Designing a minibinder against a polymerase nucleotidyl transferase domain

A tryptophan on a strand is the most distinctive residue of this site, which also includes a cluster of acidic side chains and a neighbouring helix. The target is a polymerase nucleotidyl transferase domain-containing protein from a marine sediment metagenome. All structures and binding effects here are computed rather than measured, and may be mistaken.

Target sequence: MVQNLLKEIKNWAHKNNNLDSLLLVGSYARNKAHQDSDIDLVLIFNDPKKYVNNLDWIKEFGEIEKYEIEYWGRVTSIRTWYKNGIEVEFGITSVEWAEIPVDSGTFRIVSDGSKILVDKSKKLEQLLSEVKKSKIRIGQNYFI

Starting binder, 63 residues: MPMTLRDLESYAYAIYLRGKEYYKRLARRGVPGAPERFRRFKRRLRRVMRREARRILRRRRRR

Structure prediction before any mutation:
Amino acid sequence: MVQNLLKEIKNWAHKNNNLDSLLLVGSYARNKAHQDSDIDLVLIFNDPKKYVNNLDWIKEFGEIEKYEIEYWGRVTSIRTWYKNGIEVEFGITSVEWAEIPVDSGTFRIVSDGSKILVDKSKKLEQLLSEVKKSKIRIGQNYFI
Amino acid sequence: MPMTLRDLESYAYAIYLRGKEYYKRLARRGVPGAPERFRRFKRRLRRVMRREARRILRRRRRR
């Protein structure tokens, strides 16, 4: 069920010329997900406004029970609950999210565990390489 | 804490993601009120973010 949904989102992302890259994060990326874990995705668009201002596209992945929009500055979170019981976190942002030098928030998300699903411009490959190098040298910790 | 507005907002999103995972784990384990606790967590996170954003903007204006 989750794997089929990820395949559908990945196929859609490959066909979408506005979408540069797709990154899996959170517990699924760490192989530590449970039955009730949400799928956490970062969607990097060239022009993200179209996908924040019109949410019809999230319907392509299933019948929606509900959704919530939360604004976290550079990332707009669309939490979507599908009627099949799957929850998806669509983190919508621009190519600037993956810029080098890596900001502290992006660094934390990537270093916590991530898996590249789509990477048209190879920006994610470069980003993950920079995070890996920095973890070896600096070992920054941001405790909450 | 991150020093720029850009860093602050990106850092807040990272904290939000880990918080969501934590509170869903509490719910799975049957801890009462986990959804309410997550709402309070988000509210506190936003309050801290706004407070830090004001500090950043004041420093920039002193120049």
């Amino acid at each position: 069920m989750v794997q089929n949904l990820l395949k559908e989102i990945k196929n859609w992302a490959h066909k979408n010329n506005n979408l540069d890259s797709l990154l899996l994060v959170g517990s699924y990326a760490r192989n530590k997900a449970h039955q009730d874990s949400d799928i956490d995705l970062v969607l990097i668009f060239n022009d993200p406004k179209k996908y924040v201002n019109n949410l019809d596209w999230i319907k392509e992945f299933g019948e929606i029970e509900k959704y919530e929009i939360e604004y976290w500055g550079r990332v707009t979170s669309i939490r979507t609950w599908y009627k099949n019981g799957i929850e998806v976190e669509f983190g919508i942002t621009s190519v600037e999210w993956a810029e080098i030098p890596v900001d502290s928030g992006t660094f934390r998300i990537v270093s916590d565990g991530s898996k590249i699903l789509v990477d048209k411009s190879k920006k994610l490959e470069q980003l993950l390489s920079e995070v890996k190098k920095s973890k070896i040298r600096i070992g920054q910790n941001y405790f909450i | 804490m991150p020093m720029t507005l850009r860093d602050l907002e990106s850092y807040a999103y990272a904290i939000y993601l880990r918080g969501k995972e934590y509170y869903k784990r509490l719910a799975r384990r049957g801890v009462p009120g986990a959804p309410e606790r997550f709402r309070r967590f988000k509210r506190r996170l936003r309050r801290v973010m706004r407070r830090e954003a004001r500090r950043i903007l004041r420093r920039r204006r002193r120049r």

The binder's first helix, which includes positions 6 to 28, runs across the site, while its second helix meets target Glu70 and Trp72. Mutated residues always belong to the binder, and their contact partners to the target. Each design is built on the best so far, called the incumbent, and compared with it.

1. Tyr13 goes to Met, Lys20 to Asp and Arg28 to Lys. Originally, Tyr13 hydrogen-bonds to target Glu89, Lys20 pairs with Asp38, Asp40 and Glu89, and Arg28 with Asp36. This variant is predicted to engage the target far less strongly than the incumbent. Those bonds disappear, and Asp20 sits among acids, although it pairs with Arg79. Repulsion and lost bonds may add up, but no single mutation can be blamed.

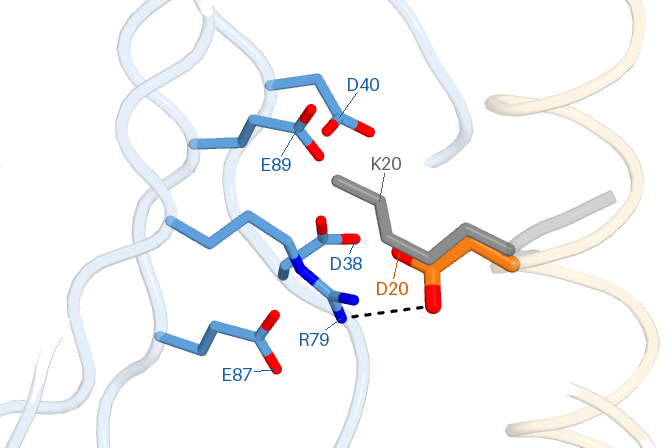
Lys20 to Asp, with the old side chain gray, the new one orange, and target Asp38, Asp40, Arg79, Glu87 and Glu89 blue. Only one of the repeated predictions is pictured each time, with dashes for its possible hydrogen bonds; the discussion ignores those that don't recur across predictions.

2. Ala14, against target Gly105, Arg108 and Ile109, goes to Asn, and Leu45, against Trp72, to Tyr. The design likely ranks alongside the incumbent, which stays. Asn14 keeps only Ile109, and Tyr45 still rests on Trp72, so the extra bulk seems to buy nothing.

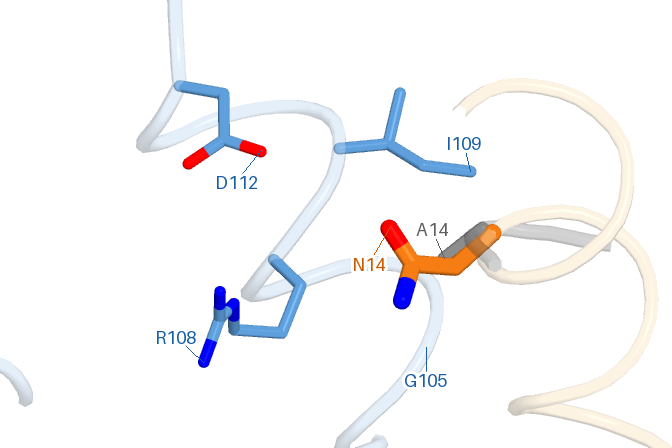
Ala14 to Asn beside target Gly105, Arg108 and Ile109.

3. Arg18 and Arg28, salt-bridged to target Asp112 and Asp36 respectively, both go to Tyr. Predicted association is on par with the incumbent, and neither mutation is kept. Tyr18 hydrogen-bonds to Asp112 and Tyr28 to Gln35, which, together with ring packing, may offset the lost charge pairs.

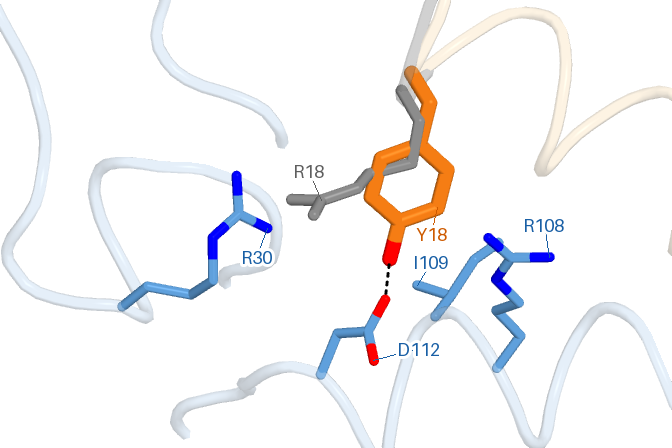
Arg18 to Tyr near target Arg30 and Asp112.

4. Ser10, hydrogen-bonded to target Asp103 and the Thr106 backbone, goes to Gly, and Ala14, on the target helix, to Tyr. The binder is expected to bind more tightly and becomes the incumbent. Gly10 only grazes the target, while Tyr14 keeps alanine's packing partners and adds a hydrogen bond to Asp112. Binder Arg6 and Glu9 gain bonds to the target backbone, suggesting that the two mutations together seat the helix better.

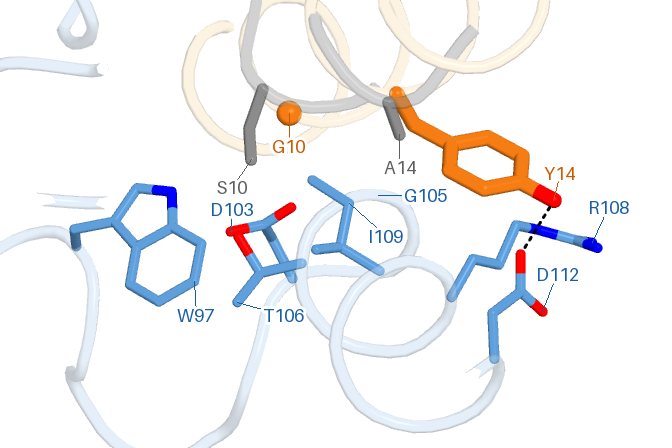
Ala14 to Tyr and Ser10 to Gly along target Asp103, Thr106, Ile109 and Asp112.

5. Asp7, near target Asp103 and bonded to the Ser104 backbone, goes to Trp, and Glu21, paired with Arg30, to Ser. No net effect on binding is predicted, and the incumbent stays. Trp7 lies against Val102 and Asp103, while Ser21 has no lasting partner. New packing may balance the lost polar contacts.

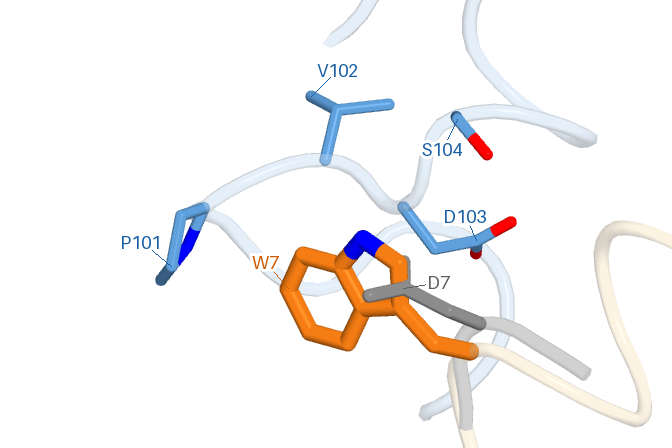
Asp7 to Trp beside target Val102, Asp103 and Ser104.

6. Tyr11 goes to Ser and Tyr14 to Asp, removing rings that both lean on target Arg108. The variant is modelled as engaging about as strongly as the incumbent and is set aside. Ser11 hydrogen-bonds to Ser104 and Arg108, and Asp14 forms a salt bridge with Arg108, so polar contacts can apparently substitute here.

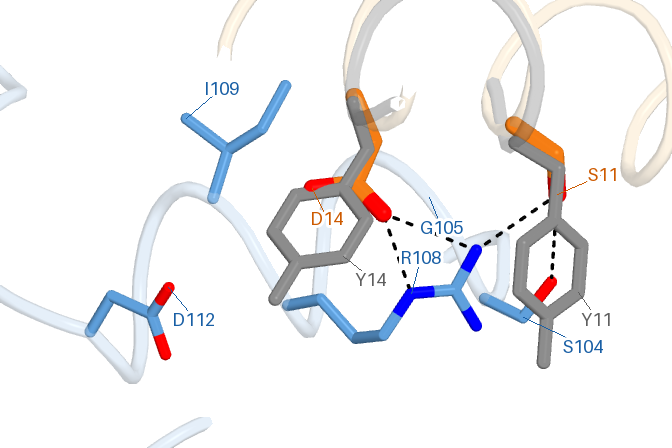
Tyr14 to Asp and Tyr11 to Ser around target Ser104 and Arg108.

7. Asp7 goes to Glu, Tyr16 to Asn and Leu17 to Ala. Asp7 bonds to target Ser104, Tyr16 touches Glu70, Trp72 and Glu89, and Leu17 touches Glu89 and Ile109. The design likely ranks level with the incumbent, which stays. Asn16 retains only Trp72 and Ala17 loses contact, while Glu7 adds packing and another bond to Ser104, perhaps in compensation.

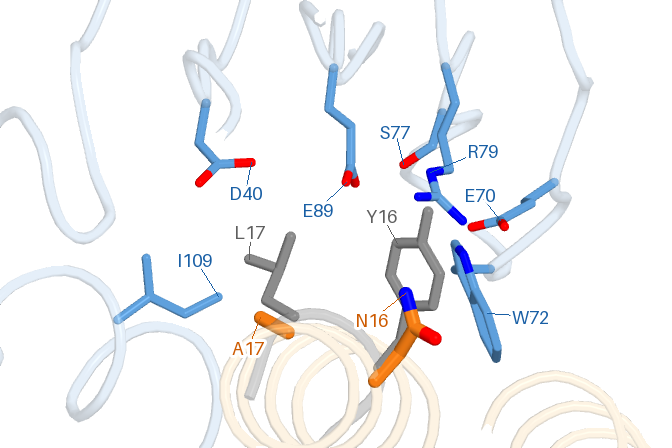
Tyr16 to Asn and Leu17 to Ala facing target Trp72, Glu89 and Ile109.

8. Tyr16, hydrogen-bonded to target Glu89, goes to Val, and Arg18, paired with Asp112, to Tyr. Computed association roughly matches the incumbent's, and neither mutation is kept. Val16 touches only Trp72, while Tyr18 bonds to Arg30 and Asp112. The ring at binder position 16 again looks replaceable.

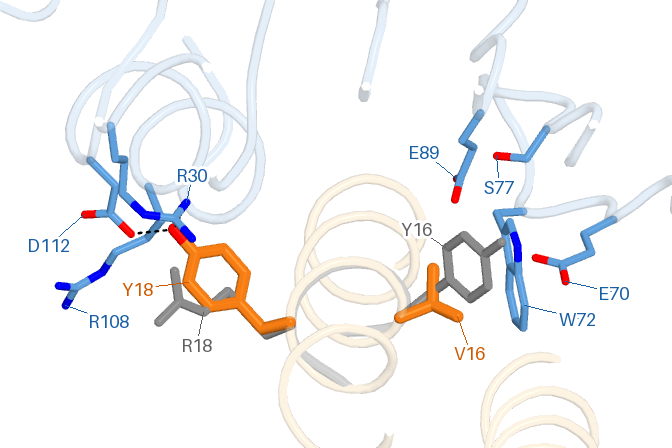
Tyr16 to Val and Arg18 to Tyr with target Arg30, Trp72, Glu89 and Asp112.

9. Lys20, in the target's acidic cluster, goes to Asp, and Arg28, on His34 and Asp36, to Gln. The binder is expected to bind about as tightly as the incumbent, which stays. Asp20 again faces like charges and pairs with Arg79, and Gln28 keeps only His34. Binder Lys24 gains a salt bridge to target Asp38, possibly cushioning the reversal. Asp20 alone therefore seems insufficient to explain design 1.

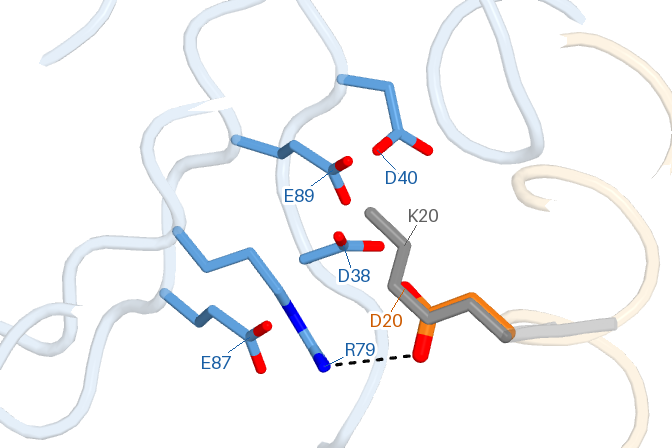
Lys20 to Asp among target Asp38, Asp40, Arg79 and Glu89.

10. Tyr13 goes to Ala, Lys24 to Met and Arg28 to Leu. Tyr13 sits against target Trp72, Val75 and Ile109, while Lys24 pairs with Glu87 and Arg28 with Asp36. The predicted result is impaired binding, and the design is dropped. Ala13 scarcely reaches Ile109, and Met24 and Leu28 pack without salt bridges. Lost hydrophobic packing, lost charge pairing or both could be responsible.

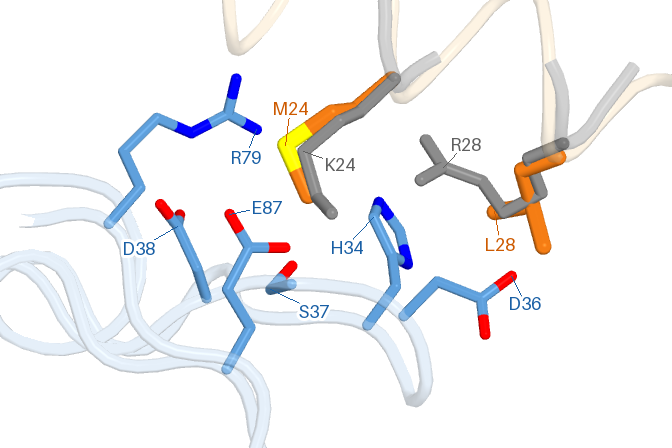
Lys24 to Met and Arg28 to Leu near target His34, Asp36 and Glu87.

11. Tyr11 goes to Ile, Tyr14 to Leu and Met49 to Tyr. Both original tyrosines touch target Arg108, and Met49 touches Trp72. The variant is predicted to engage about as strongly as the incumbent and is not kept. Ile11 makes little contact, Leu14 packs without bonding to Asp112, and Tyr49 adds a bond to the Gly73 backbone. Gains and losses may cancel.

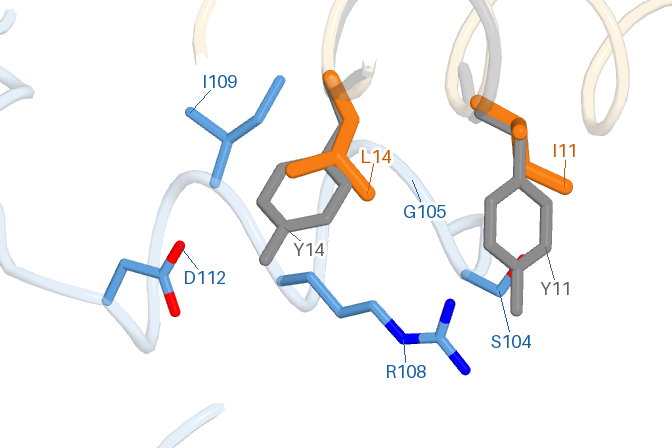
Tyr14 to Leu and Tyr11 to Ile along target Gly105, Arg108 and Ile109.

12. Tyr11 goes to Leu, Arg46 to Met and Met49 to Phe. Tyr11 rests on target Arg108 and the others on Trp72, with Arg46 also paired to Glu70. The design likely ranks above the incumbent as a binder and replaces it. Leu11 spans Ser104, Gly105 and Arg108, while Met46 and Phe49 lie against Trp72. A more hydrophobic surround for the tryptophan may outweigh the lost salt bridge, though no mutation is tested alone.

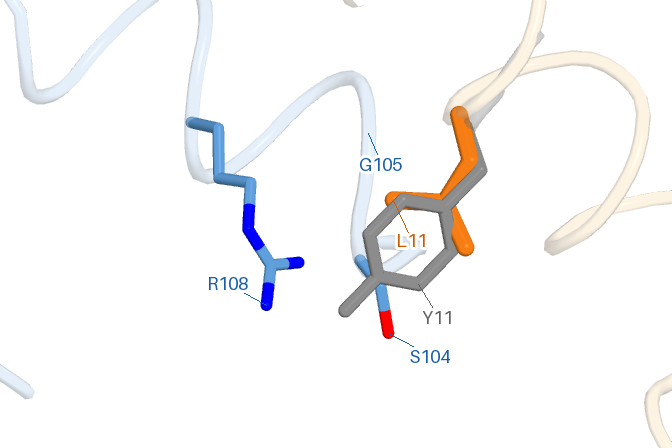
Tyr11 to Leu beside target Ser104, Gly105 and Arg108.

13. Tyr13, hydrogen-bonded to target Glu89, goes to Phe, and Tyr14, bonded to Asp112, to Leu. Modelled association is on par with the new incumbent, which stays. Phe13 keeps Val75 and Ile109 but leaves Trp72, and Leu14 remains on the target helix. Neither hydroxyl appears essential.

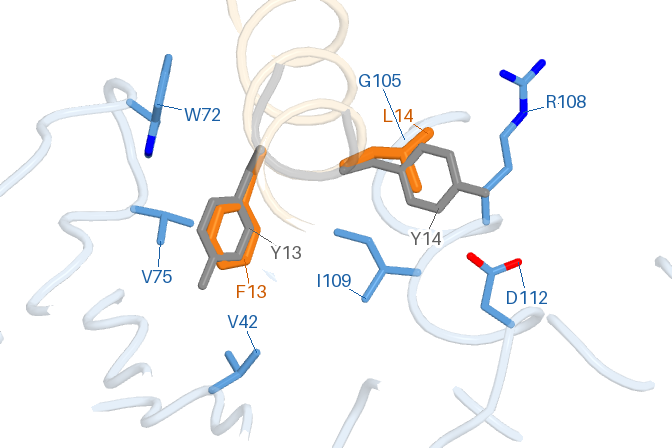
Tyr13 to Phe and Tyr14 to Leu with target Trp72, Val75, Ile109 and Asp112.

14. Arg18, paired with target Asp112 but close to Arg30, goes to Asp, and Phe38, just brushing Arg79, to His. The binder is expected to hold about as tightly as the incumbent and is set aside. Asp18 has no stable contact, and His38 remains marginal. Relief from Arg30 repulsion may offset the lost pairing.

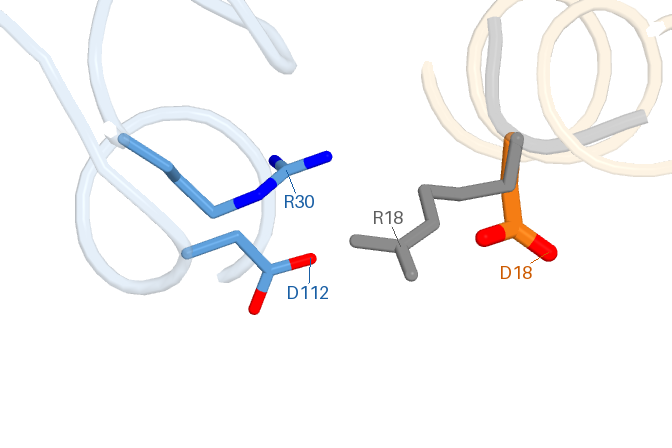
Arg18 to Asp near target Arg30 and Asp112.

15. Asp7 goes to Trp, Lys24 to Gln and Leu45 to Val. Asp7 bonds to target Ser104, Lys24 to Glu87 and the Asp36 backbone, and Leu45 touches Trp72. Weaker binding is predicted, so the incumbent stays. Trp7 packs without hydrogen bonds, Gln24 keeps only a hydrogen bond to Glu87, and Val45 still meets Trp72. Since design 5 tolerates Trp7, the lost charge at 24 or the smaller side chain at 45 is a likelier cause.

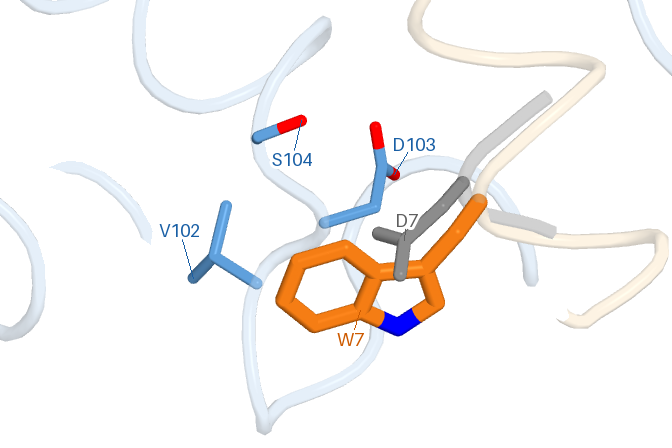
Asp7 to Trp facing target Val102, Asp103 and Ser104.

16. Glu9, touching target Gly73 and paired with Arg74, goes to Pro, and Lys20, in the acidic cluster, to Trp. The variant is predicted to engage far less strongly than the incumbent and is dropped. Pro9 keeps only Gly73, while Trp20 lies against Arg79, Trp81 and Glu87. Both positions lose their salt bridges, and proline may also distort the helix.

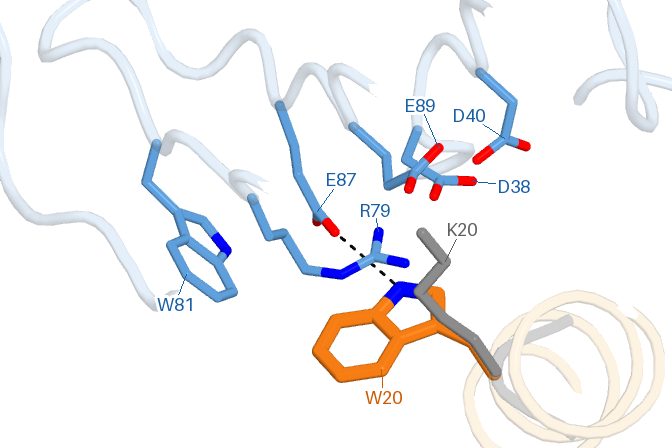
Lys20 to Trp among target Asp38, Arg79, Trp81 and Glu87.

17. Leu11, against target Ser104, Gly105 and Arg108, goes to Gln, as does Phe38, at the fringe of Arg79. The design likely ranks alongside the incumbent, which stays. Gln11 hydrogen-bonds to Ser104 and Gln38 to Arg79, perhaps making up for the lost packing.

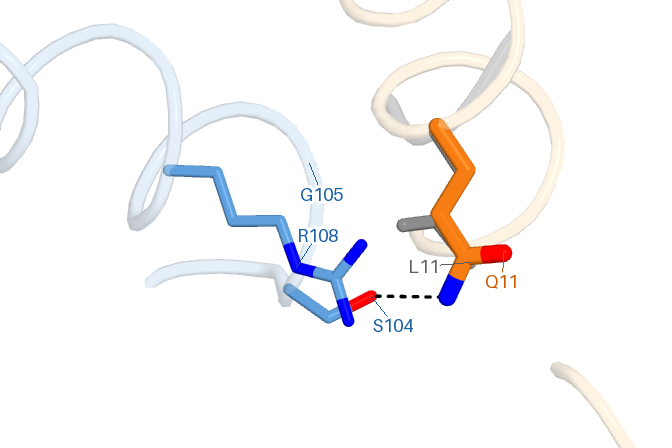
Leu11 to Gln beside target Ser104, Gly105 and Arg108.

18. Asp7, bonded to target Ser104, and Lys20, paired with Asp38, Asp40 and Glu89, both go to His. Computed association is comparable to the incumbent's, and neither is kept. His7 preserves the Ser104 bonds, while His20 hydrogen-bonds to Asp38, Arg79 and Glu87, which may stand in for the salt bridges.

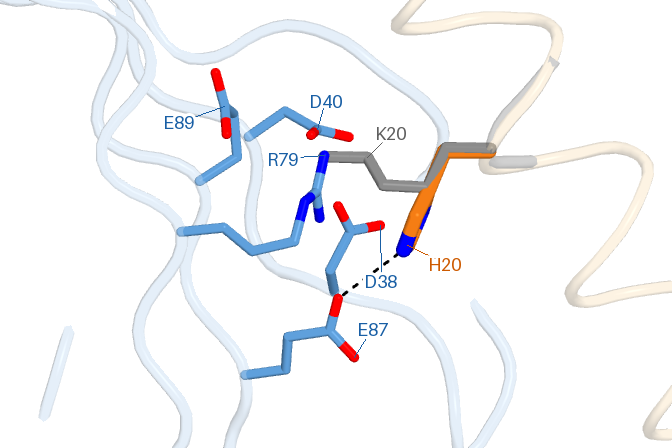
Lys20 to His among target Asp38, Arg79 and Glu87.

19. Asp7 goes to Ser and Leu11 to Val, shortening side chains that both contact target Ser104. The binder is expected to bind about as tightly as the incumbent, which stays. Both new residues merely skim the target around Asp103, suggesting that this edge contributes little.

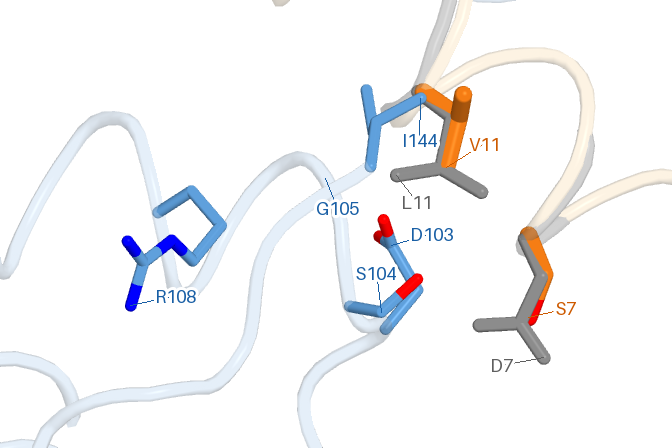
Leu11 to Val and Asp7 to Ser near target Asp103, Ser104 and Gly105.

The best design overall is design 12, which carries Ser10 to Gly, Tyr11 to Leu, Ala14 to Tyr, Arg46 to Met and Met49 to Phe. It is predicted to bind better than the start, and its interface is modelled with confidence.

Final binder: MPMTLRDLEGLAYYIYLRGKEYYKRLARRGVPGAPERFRRFKRRLMRVFRREARRILRRRRRR

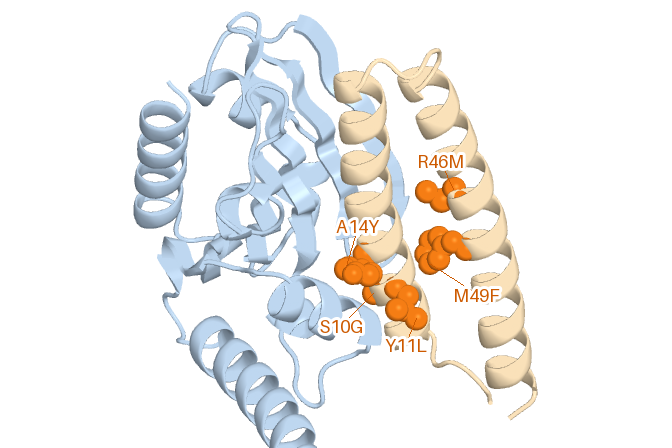
The final complex, with the target pale blue, the binder pale orange and side chains that differ from the start as orange spheres.

The predictions favor hydrophobic cover for target Trp72, supplied by binder Ala12, Tyr13, Tyr16, Leu45, Met46 and Phe49. An aromatic ring suits position 13, where either Tyr or Phe reaches target Val75 and Ile109, while position 16 accepts smaller residues. Against the target helix, they favor Gly10 together with a side chain at 14 that packs onto Gly105, Arg108 and Ile109, whether Tyr, Leu or Asp. Binder positions 7, 11 and 18 accept varied chemistry.

Across the acidic cluster, the predictions favor keeping binder Lys24 paired with target Glu87. Lys suits position 20, although His and, in one setting, Asp are tolerated. The combinations to avoid are those that remove the ring at 13 along with nearby salt bridges, take away the charge at 24, or put proline at 9 with tryptophan at 20. Each of these warnings comes from mutations made together, so the share of any single residue remains uncertain.